# Fitting a nanobody to a flavohemoprotein domain

How does a binder grip a surface that mixes acidic side chains, exposed backbone and small nonpolar patches? Polar groups need new partners when they give up water, while nonpolar ones need a close fit. This site lies on the FAD-binding FR-type domain of the Xylella fastidiosa flavohemoprotein. All complexes here are computer models, and the binding outcomes are predicted from them, not measured.

Target sequence: IHWRRFVISKRIPESETITSFMLHPEDGGPVVPHQAGQYLTFRFDAAGMPGMKRNYSISCGPNSDHYRITVKREHGTGASAFLHDQAKVGTIIECTPPVGDFFLP

Starting nanobody: EVQLVESGGGLVQPGGSLTLSCAASGSISSFSSLAWYRQAPGKKRELVAGIFGGRLIIYMDSVKGRFTISRDNAKNSVYLQMNSLRAEDTAVYYCAASSALSRYRSLDYWGQGTLVTVSS

The predicted pose of the binder on its target:
């Protein structure tokens, strides 16, 4: 599994409890264009939550430049709380390429 | 082989300014990303400012409006102009870059760092 570092380039409040995050690769290269229904798997070890992983659906149209995810803040602590409460423009997060059941391995 | 060497760090009073420079031994025009990171004692290294994919400029929120990243291809250098410095800006600052061949990896090249101390 290849974990790639992304910089949060923009935070877009959608509602009181929902925020969208624009993600661009730290390395400056292109992203793999996703297909409809695919998601990214994120790990949060660097944020002090070892072993925590979450899937977030890609909420932008397919492209080779960036991804966007849209995250509802859940009660308590965890990945959504970190993203809403602590992550800022410039924060680095890690995720996989787009995953989903559109292709045989 | 590419090496990055930072300079311009030092001791400065709050409200002061410093310009950090990062000289590359190879052409910086071949890099897809150029960035400044910093690490304060007891903290994780964090992005300060970066130029990603040749055109997207990102600043961390706490430095936006005070710091400016720029590049000079003719001098093979990247700069961080730091104005209105605060004690919280005290850290070792690192220049970092990725080549066009990085392909889904972190920044490949890192300098040794230059210390900035902001002391009242």
């Amino acid at each position: 599994i290849h974990w790639r570092r992304f910089v949060i380039s923009k935070r877009i409040p959608e509602s009181e409890t929902i925020t969208s995050f624009m993600l661009h690769p730290e390395d400056g290269g292109p992203v793999v264009p996703h297909q409809a229904g695919q998601y990214l798997t994120f790990r949060f070890d660097a944020a002090g939550m070892p072993g925590m992983k979450r899937n977030y659906s890609i909420s932008c149209g397919p492209n080779s430049d960036h991804y966007r995810i849209t995250v509802k803040r859940e009660h308590g602590t965890g990945a959504s709380a970190f993203l809403h409460d602590q992550a800022k423009v410039g924060t680095i997060i890690e995720c996989t390429p787009p995953v989903g059941d559109f292709f045989l391995p | 082989e590419v090496q990055l060497v930072e300079s311009g760090g030092g001791l400065v009073q709050p409200g002061g300014s410093l310009t950090l420079s990062c000289a590359a031994s190879g052409s910086i025009s071949s890099f897809s990303s150029l960035a400044w990171y910093r690490q304060a004692p007891g903290k994780k290294r964090e992005l300060v400012a970066g130029i990603f994919g040749g055109r997207l400029i990102i600043y961390m929120d706490s430095v936006k409006g005070r710091f400016t990243i720029s590049r000079d291809n003719a001098k093979n250098s990247v700069y961080l102009q730091m104005n209105s410095l605060r004690a919280e800006d005290t850290a070792v600052y690192y220049c970092a870059a990725s080549s066009a061949l990085s392909r889904y990896r972190s920044l490949d090249y890192w300098g040794q760092g230059t210390l900035v101390t902001v002391s009242s």

Numbering runs sequentially along each chain, not by an antibody scheme. At the start, the binder's three binding loops, CDR1 to CDR3, all meet the target loop Glu26–Asp27–Gly28, while CDR2 also covers target strand residues Val7, Ser9 and His24. Each variant is made from the working design, the best so far, and compared with it.

## Variant 1

What does Arg55→His + Ile58→His do in CDR2? Predicted affinity decreases sharply. Binder Arg55 has no steady partner, but Ile58 rests on target Val7 and Ser9, where a polar ring may fit poorly. The variant cannot be placed reliably, so its new contacts are unknown.

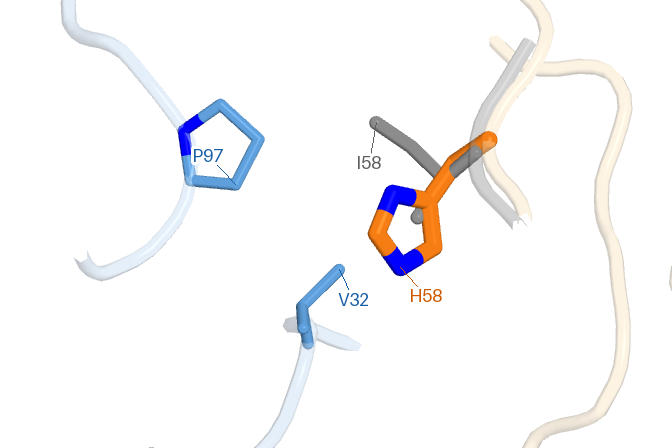
Ile58→His near target Val32 and Pro97, with the old binder overlaid on the new pose (old side chain gray, new orange, target blue). Only one of the repeated predictions is pictured each time, with dashes for its possible hydrogen bonds; only those that persist from model to model count as bonds in the text.

## Variant 2

How does Ser33→Trp + Ser106→Arg fare, in CDR1 and CDR3? It is far less likely to bind, by the model. Binder Ser33 hydrogen-bonds to the backbone of target Glu26, Asp27 and Gly28, and Ser106 grazes target Arg5 and Glu26. No dependable pose emerges, perhaps because both replacements are too bulky.

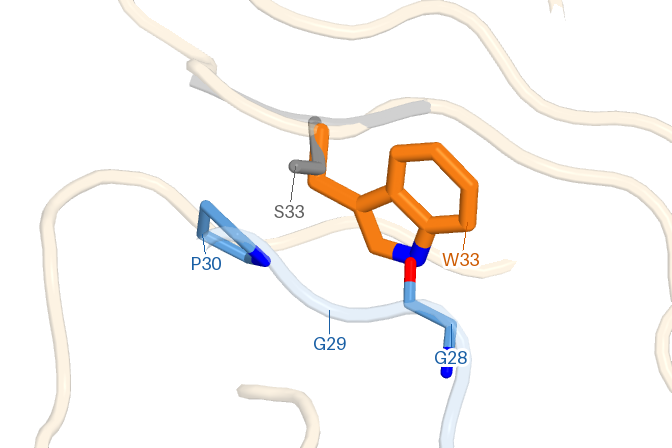
Ser33→Trp in overlay, with target Gly28, Gly29 and Pro30.

## Variant 3

What follows from Leu56→His + Ser98→His + Ser106→Asp, across CDR2 and CDR3? The set is predicted to weaken binding greatly. Binder Leu56 lies against target His24, and Ser98 bonds to the target's Asp27 backbone. The new arrangement is uncertain, but histidines could disturb both contacts, and target Glu26 could repel the aspartate.

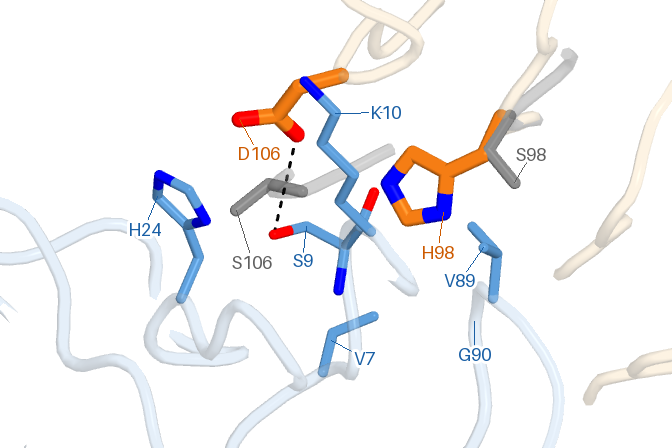
Ser98→His + Ser106→Asp in overlay, with target Val7, Ser9, His24 and Val89.

## Variant 4

And Leu56→Thr + Leu107→His, in the same loops? The variant is far inferior by the score and finds no convincing pose. The two leucines lean on target His24 and Glu26 respectively, so more polar replacements may give up useful packing.

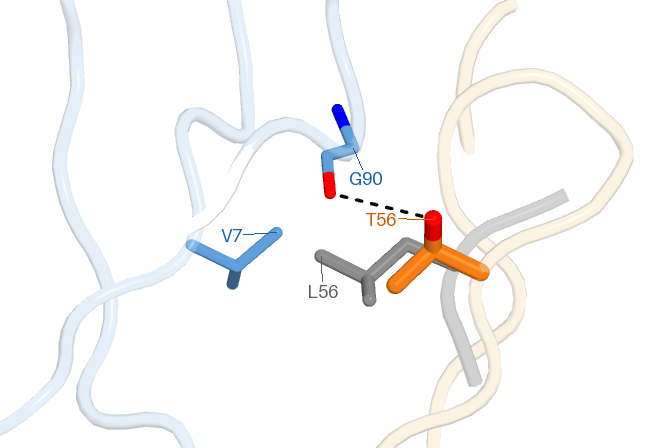
Leu56→Thr in overlay, with target Val7 and Gly90.

## Variant 5

What if Ser33→Glu + Arg105→Asp adds acids to CDR1 and CDR3? Predicted affinity decreases steeply. Both original residues sit by target Asp27, although the arginine only brushes it. Charge repulsion is a plausible cause, but there is no trustworthy pose to confirm it.

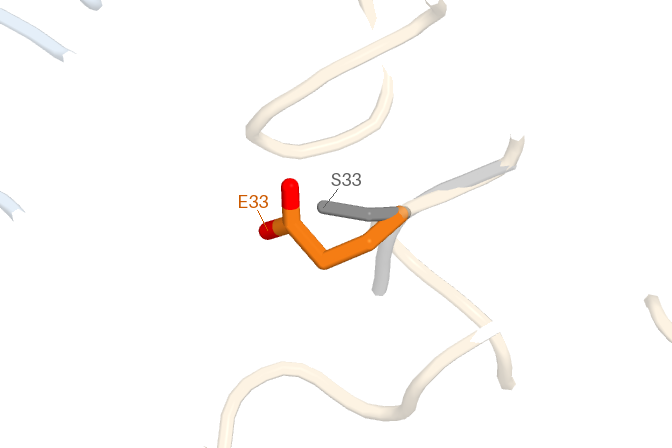
Ser33→Glu in overlay, with no target residue near enough to draw.

## Variant 6

How does Gly53→Ser + Arg103→Tyr compare? It is predicted to strengthen binding and becomes the working design. In CDR2, Ser53 turns a glancing touch on target Gly28 into a hydrogen bond to its backbone. In CDR3, Tyr103 covers target Gly29 and Pro30, whereas arginine has no steady contact. Aromatic rings stack well on proline, though either mutation could explain the gain.

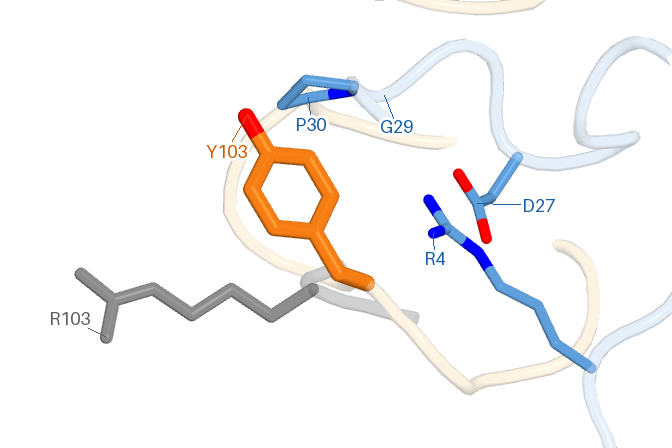
Arg103→Tyr with target Arg4, Asp27, Gly29 and Pro30.

## Variant 7

What comes of Gly54→Asn + Ile58→Val in CDR2? Predicted affinity increases slightly, and both are kept. Binder Asn54 gives an idle position a hydrogen bond to target Asp65, while the shorter Val58 keeps target Ser9 but loses Val7. Two hydrogen bonds to the target loop also disappear, which may limit the benefit.

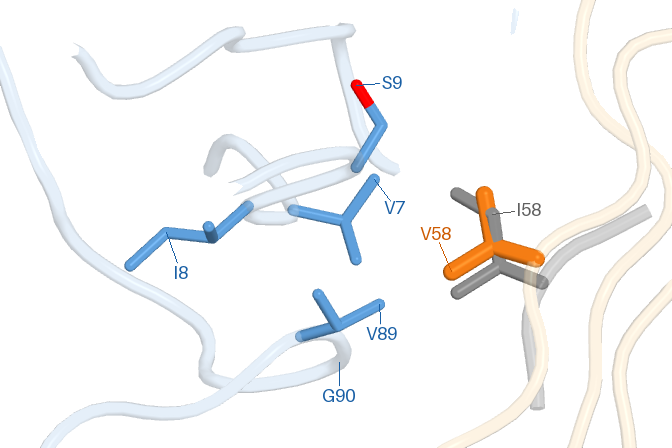
Ile58→Val with target Val7, Ile8, Ser9, Val89 and Gly90.

## Variant 8

What happens when Phe52→Trp + Leu56→Ala redistributes bulk in CDR2? The variant is less likely to bind, by the model. Binder Phe52 touches target Val7 and Glu26, and tryptophan adds hydrogen bonds to the target's Pro25 and Glu26 backbone. However, binder Ala56 loses target His24 and CDR3 sheds contacts. These losses may outweigh the gains, even though binder Arg55 moves in against His24.

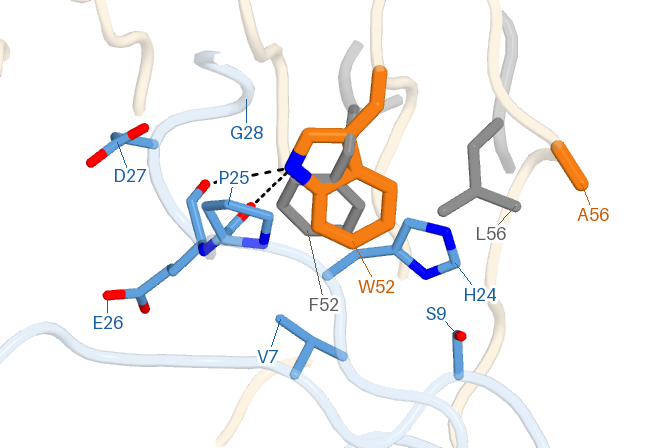
Phe52→Trp + Leu56→Ala with target Val7, His24, Pro25 and Glu26.

## Variant 9

Where does Ser33→His + Ser53→Arg + Leu56→Asp lead? It is far inferior by the score, with no reliable placement. The binder's serines nestle against the target's Glu26–Gly28 loop, where larger residues may clash, and aspartate removes the leucine surface that meets target His24.

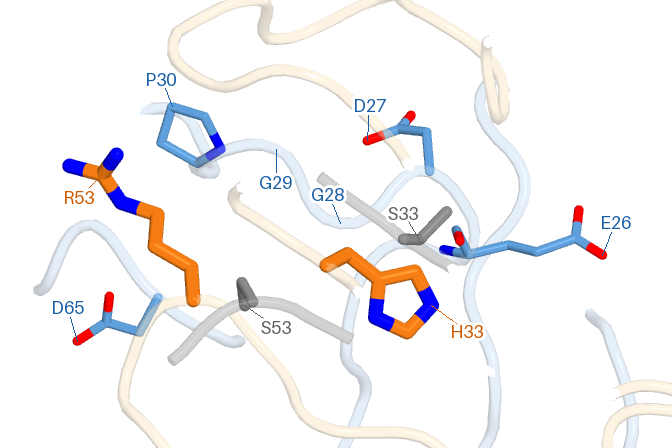
Ser33→His + Ser53→Arg with target Glu26 through Pro30 and Asp65.

## Variant 10

What about Ser33→Ala + Leu101→Pro + Leu107→Ile, in CDR1 and CDR3? The variant is slightly superior by the score, and all three carry forward. Binder Ala33 gives up serine's hydrogen bonds but still touches target Asp27, suggesting that smallness matters more here than the hydroxyl. Pro101, unlike leucine, settles on target Gly29 and Pro30, and Ile107 preserves the contact with target Glu26.

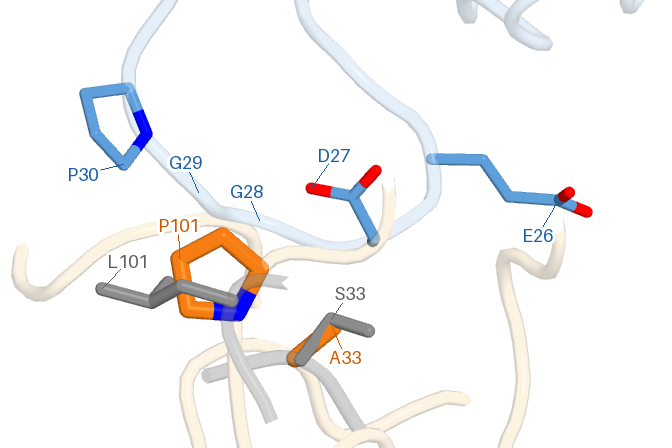
Ser33→Ala + Leu101→Pro with target Glu26 through Pro30.

## Variant 11

How does CDR3 respond to Ser102→Glu + Ser106→Asn? The pair is predicted to weaken binding severely. Binder Ser106 now hydrogen-bonds to target Glu26, and Ser102 skims target Arg4 and Asp27. Asparagine may break that bond and glutamate may be repelled by the acidic loop, though the new pose is too uncertain to tell.

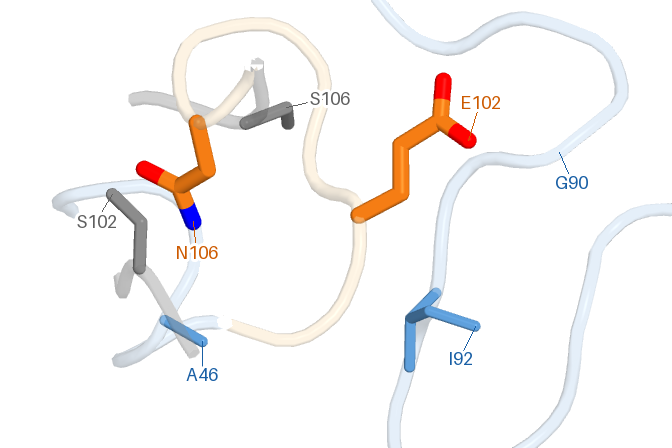
Ser102→Glu + Ser106→Asn in overlay, with target Ala46, Gly90 and Ile92.

## Variant 12

What does Ser32→Asn + Phe52→Tyr bring to CDR1 and CDR2? The variant is more likely to bind, by the model, and becomes the working design. Binder Asn32 drops serine's bond to the target's Asp27 backbone and lies along Gly28 and Gly29, which have no side chains to obstruct it. Tyr52 keeps target Glu26 but leaves Val7, while binder Ser102 gains a backbone hydrogen bond to target Asp27. These exchanges do not clearly explain the gain.

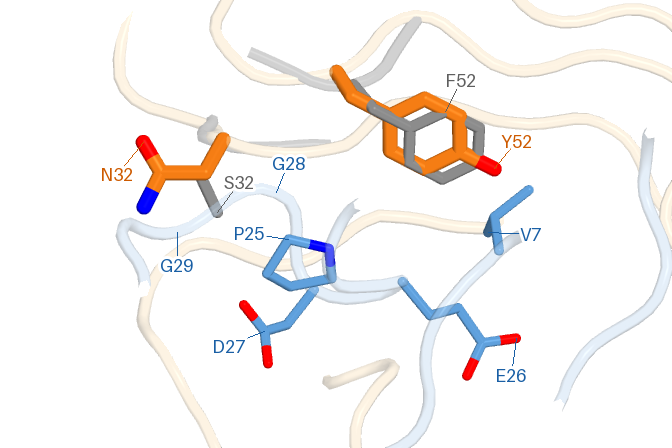
Ser32→Asn + Phe52→Tyr with target Val7 and Pro25 through Gly29.

## Variant 13

What is the effect of Pro101→Leu + Asp108→Tyr in CDR3? Predicted affinity increases, and both are retained. By now binder Pro101 makes only faint contact, and leucine makes no lasting one. Tyr108 replaces an unengaged aspartate, lying against target Glu26 and hydrogen-bonding to it, while binder Ser98 bonds to that glutamate's backbone. Trading a negative charge for a hydrogen-bond donor plausibly suits this acidic spot.

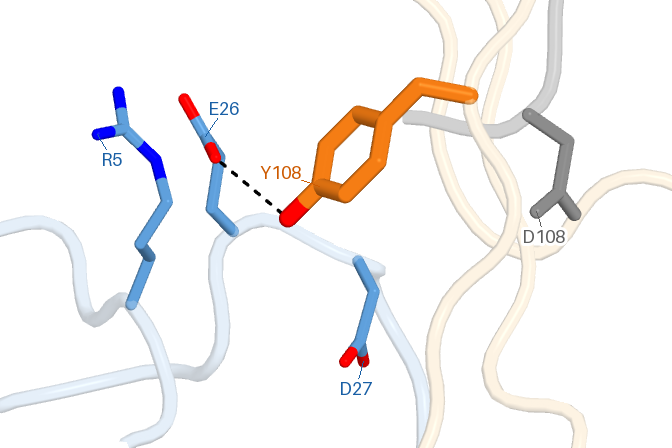
Asp108→Tyr with target Arg5, Glu26 and Asp27.

## Variant 14

How does Arg55→Lys + Ser98→Trp + Ala100→Lys turn out? It is much less likely to bind, by the model, and its pose is unresolved. Binder Arg55 has no steady partner, but CDR3's Ser98 fits against target Glu26 and Asp27, with Ala100 at that loop's edge. Crowding may override any attraction between lysine and the acids.

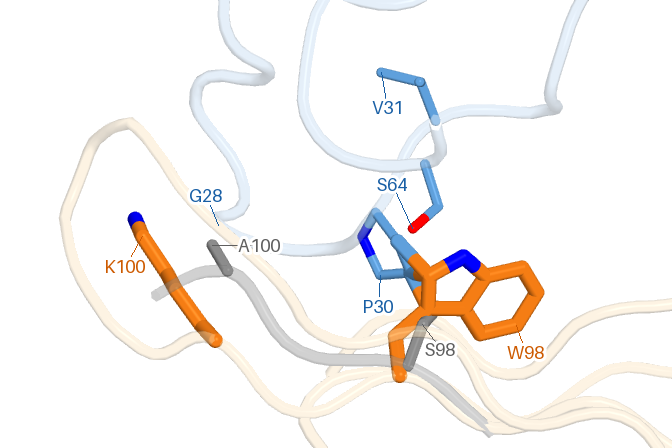
Ser98→Trp + Ala100→Lys in overlay, with target Gly28, Pro30, Val31 and Ser64.

## Variant 15

What if Asn32→Ser + Tyr103→Arg restores two starting residues? Predicted affinity decreases. Binder Ser32 makes hydrogen bonds to the backbone of target Asp27 and Gly29. Yet where Tyr103 spans target Pro30, Val31 and Val32, arginine reaches only Val32, suggesting that this nonpolar patch prefers a ring.

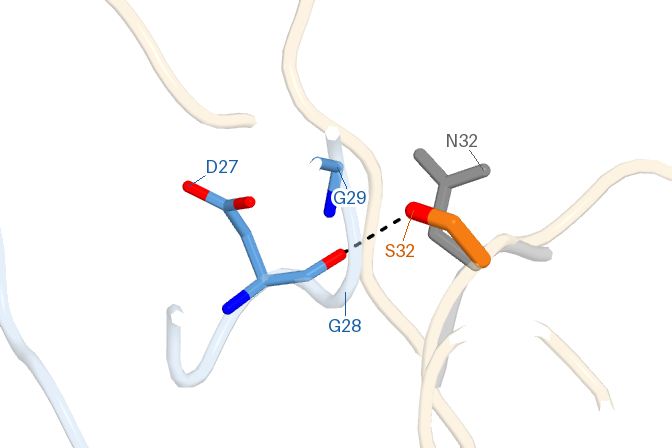
Asn32→Ser with target Asp27, Gly28 and Gly29.

## Variant 16

What do two serines, Arg55→Ser + Tyr108→Ser, do? They are predicted to weaken binding greatly. Binder position 55 has no steady contact either way, whereas Ser108 loses tyrosine's packing and hydrogen bond with target Glu26. Binder Ser98 and Lys44 also lose their bonds to target backbone. The missing tyrosine is the likelier cause, though it is not tested alone.

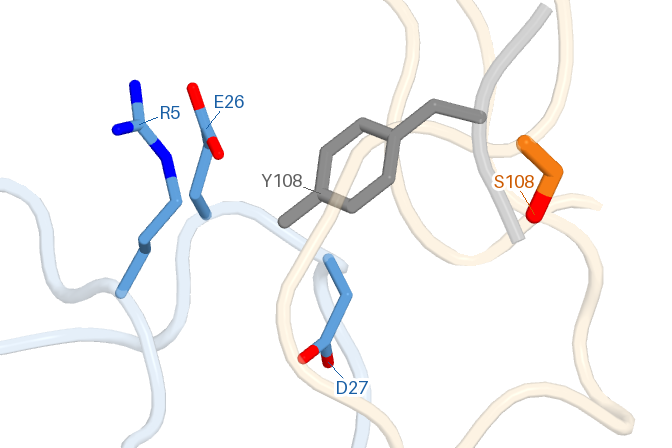
Tyr108→Ser with target Arg5, Glu26 and Asp27.

## Variant 17

How does Tyr103→Phe + Tyr104→Trp + Tyr108→Lys fare in CDR3? It is inferior by the score. The new rings keep the old partners, Phe103 on target Pro30 through Val32 and Trp104 on target His2 and Pro97. Lys108 forms a salt bridge with target Glu26 but also nears target Arg5, and binder Ser98 loses hold of the loop. Repulsion and lost packing may offset the bridge.

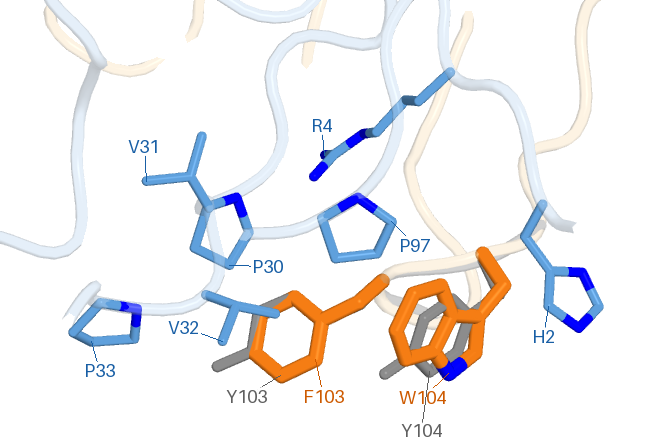
Tyr103→Phe + Tyr104→Trp with target His2, Pro30, Val31, Val32 and Pro97.

## The resulting design

The best design is variant 13, far superior to the start by the score and with a confidently modelled interface. It carries Ser32→Asn + Ser33→Ala + Phe52→Tyr + Gly53→Ser + Gly54→Asn + Ile58→Val + Arg103→Tyr + Leu107→Ile + Asp108→Tyr.

Final sequence: EVQLVESGGGLVQPGGSLTLSCAASGSISSFNALAWYRQAPGKKRELVAGIYSNRLIVYMDSVKGRFTISRDNAKNSVYLQMNSLRAEDTAVYYCAASSALSYYRSIYYWGQGTLVTVSS

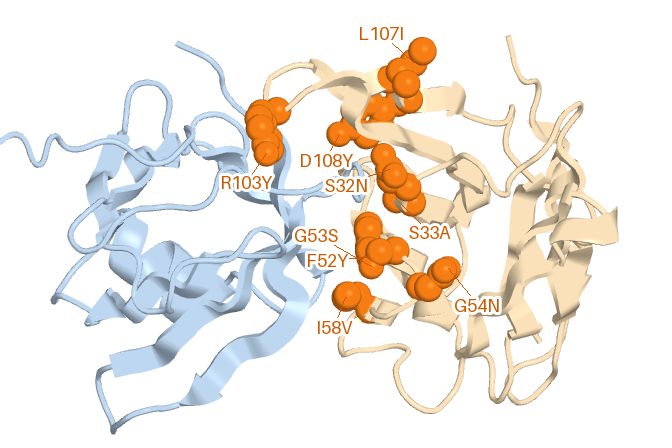
The whole final complex, target pale blue and binder pale orange, with side chains that differ from the start as orange spheres.

## What this target wants

Because the mutations always come in groups, each positional preference is an inference. The predictions favor surrounding target Glu26 with neutral aromatic side chains: binder Tyr108 and framework Tyr37 hydrogen-bond to it, and Tyr52 lies alongside. They also favor a ring at binder 103 over target Pro30 through Val32, leucine at 56 against target His24, and a branched nonpolar residue at 58 by target Ser9. Binder Asn32 lines the target's loop glycines, and Tyr104 covers target His2 and Pro97.

Close to the acidic loop, the predictions favor small binder residues: alanine or serine at 33, and serine at 98 and 106. They disfavor bulk or charge at those positions, added acids facing the loop, and shorter or more polar replacements for Leu56. An extra hydrogen bond or salt bridge does not guarantee higher predicted affinity when packing is lost elsewhere.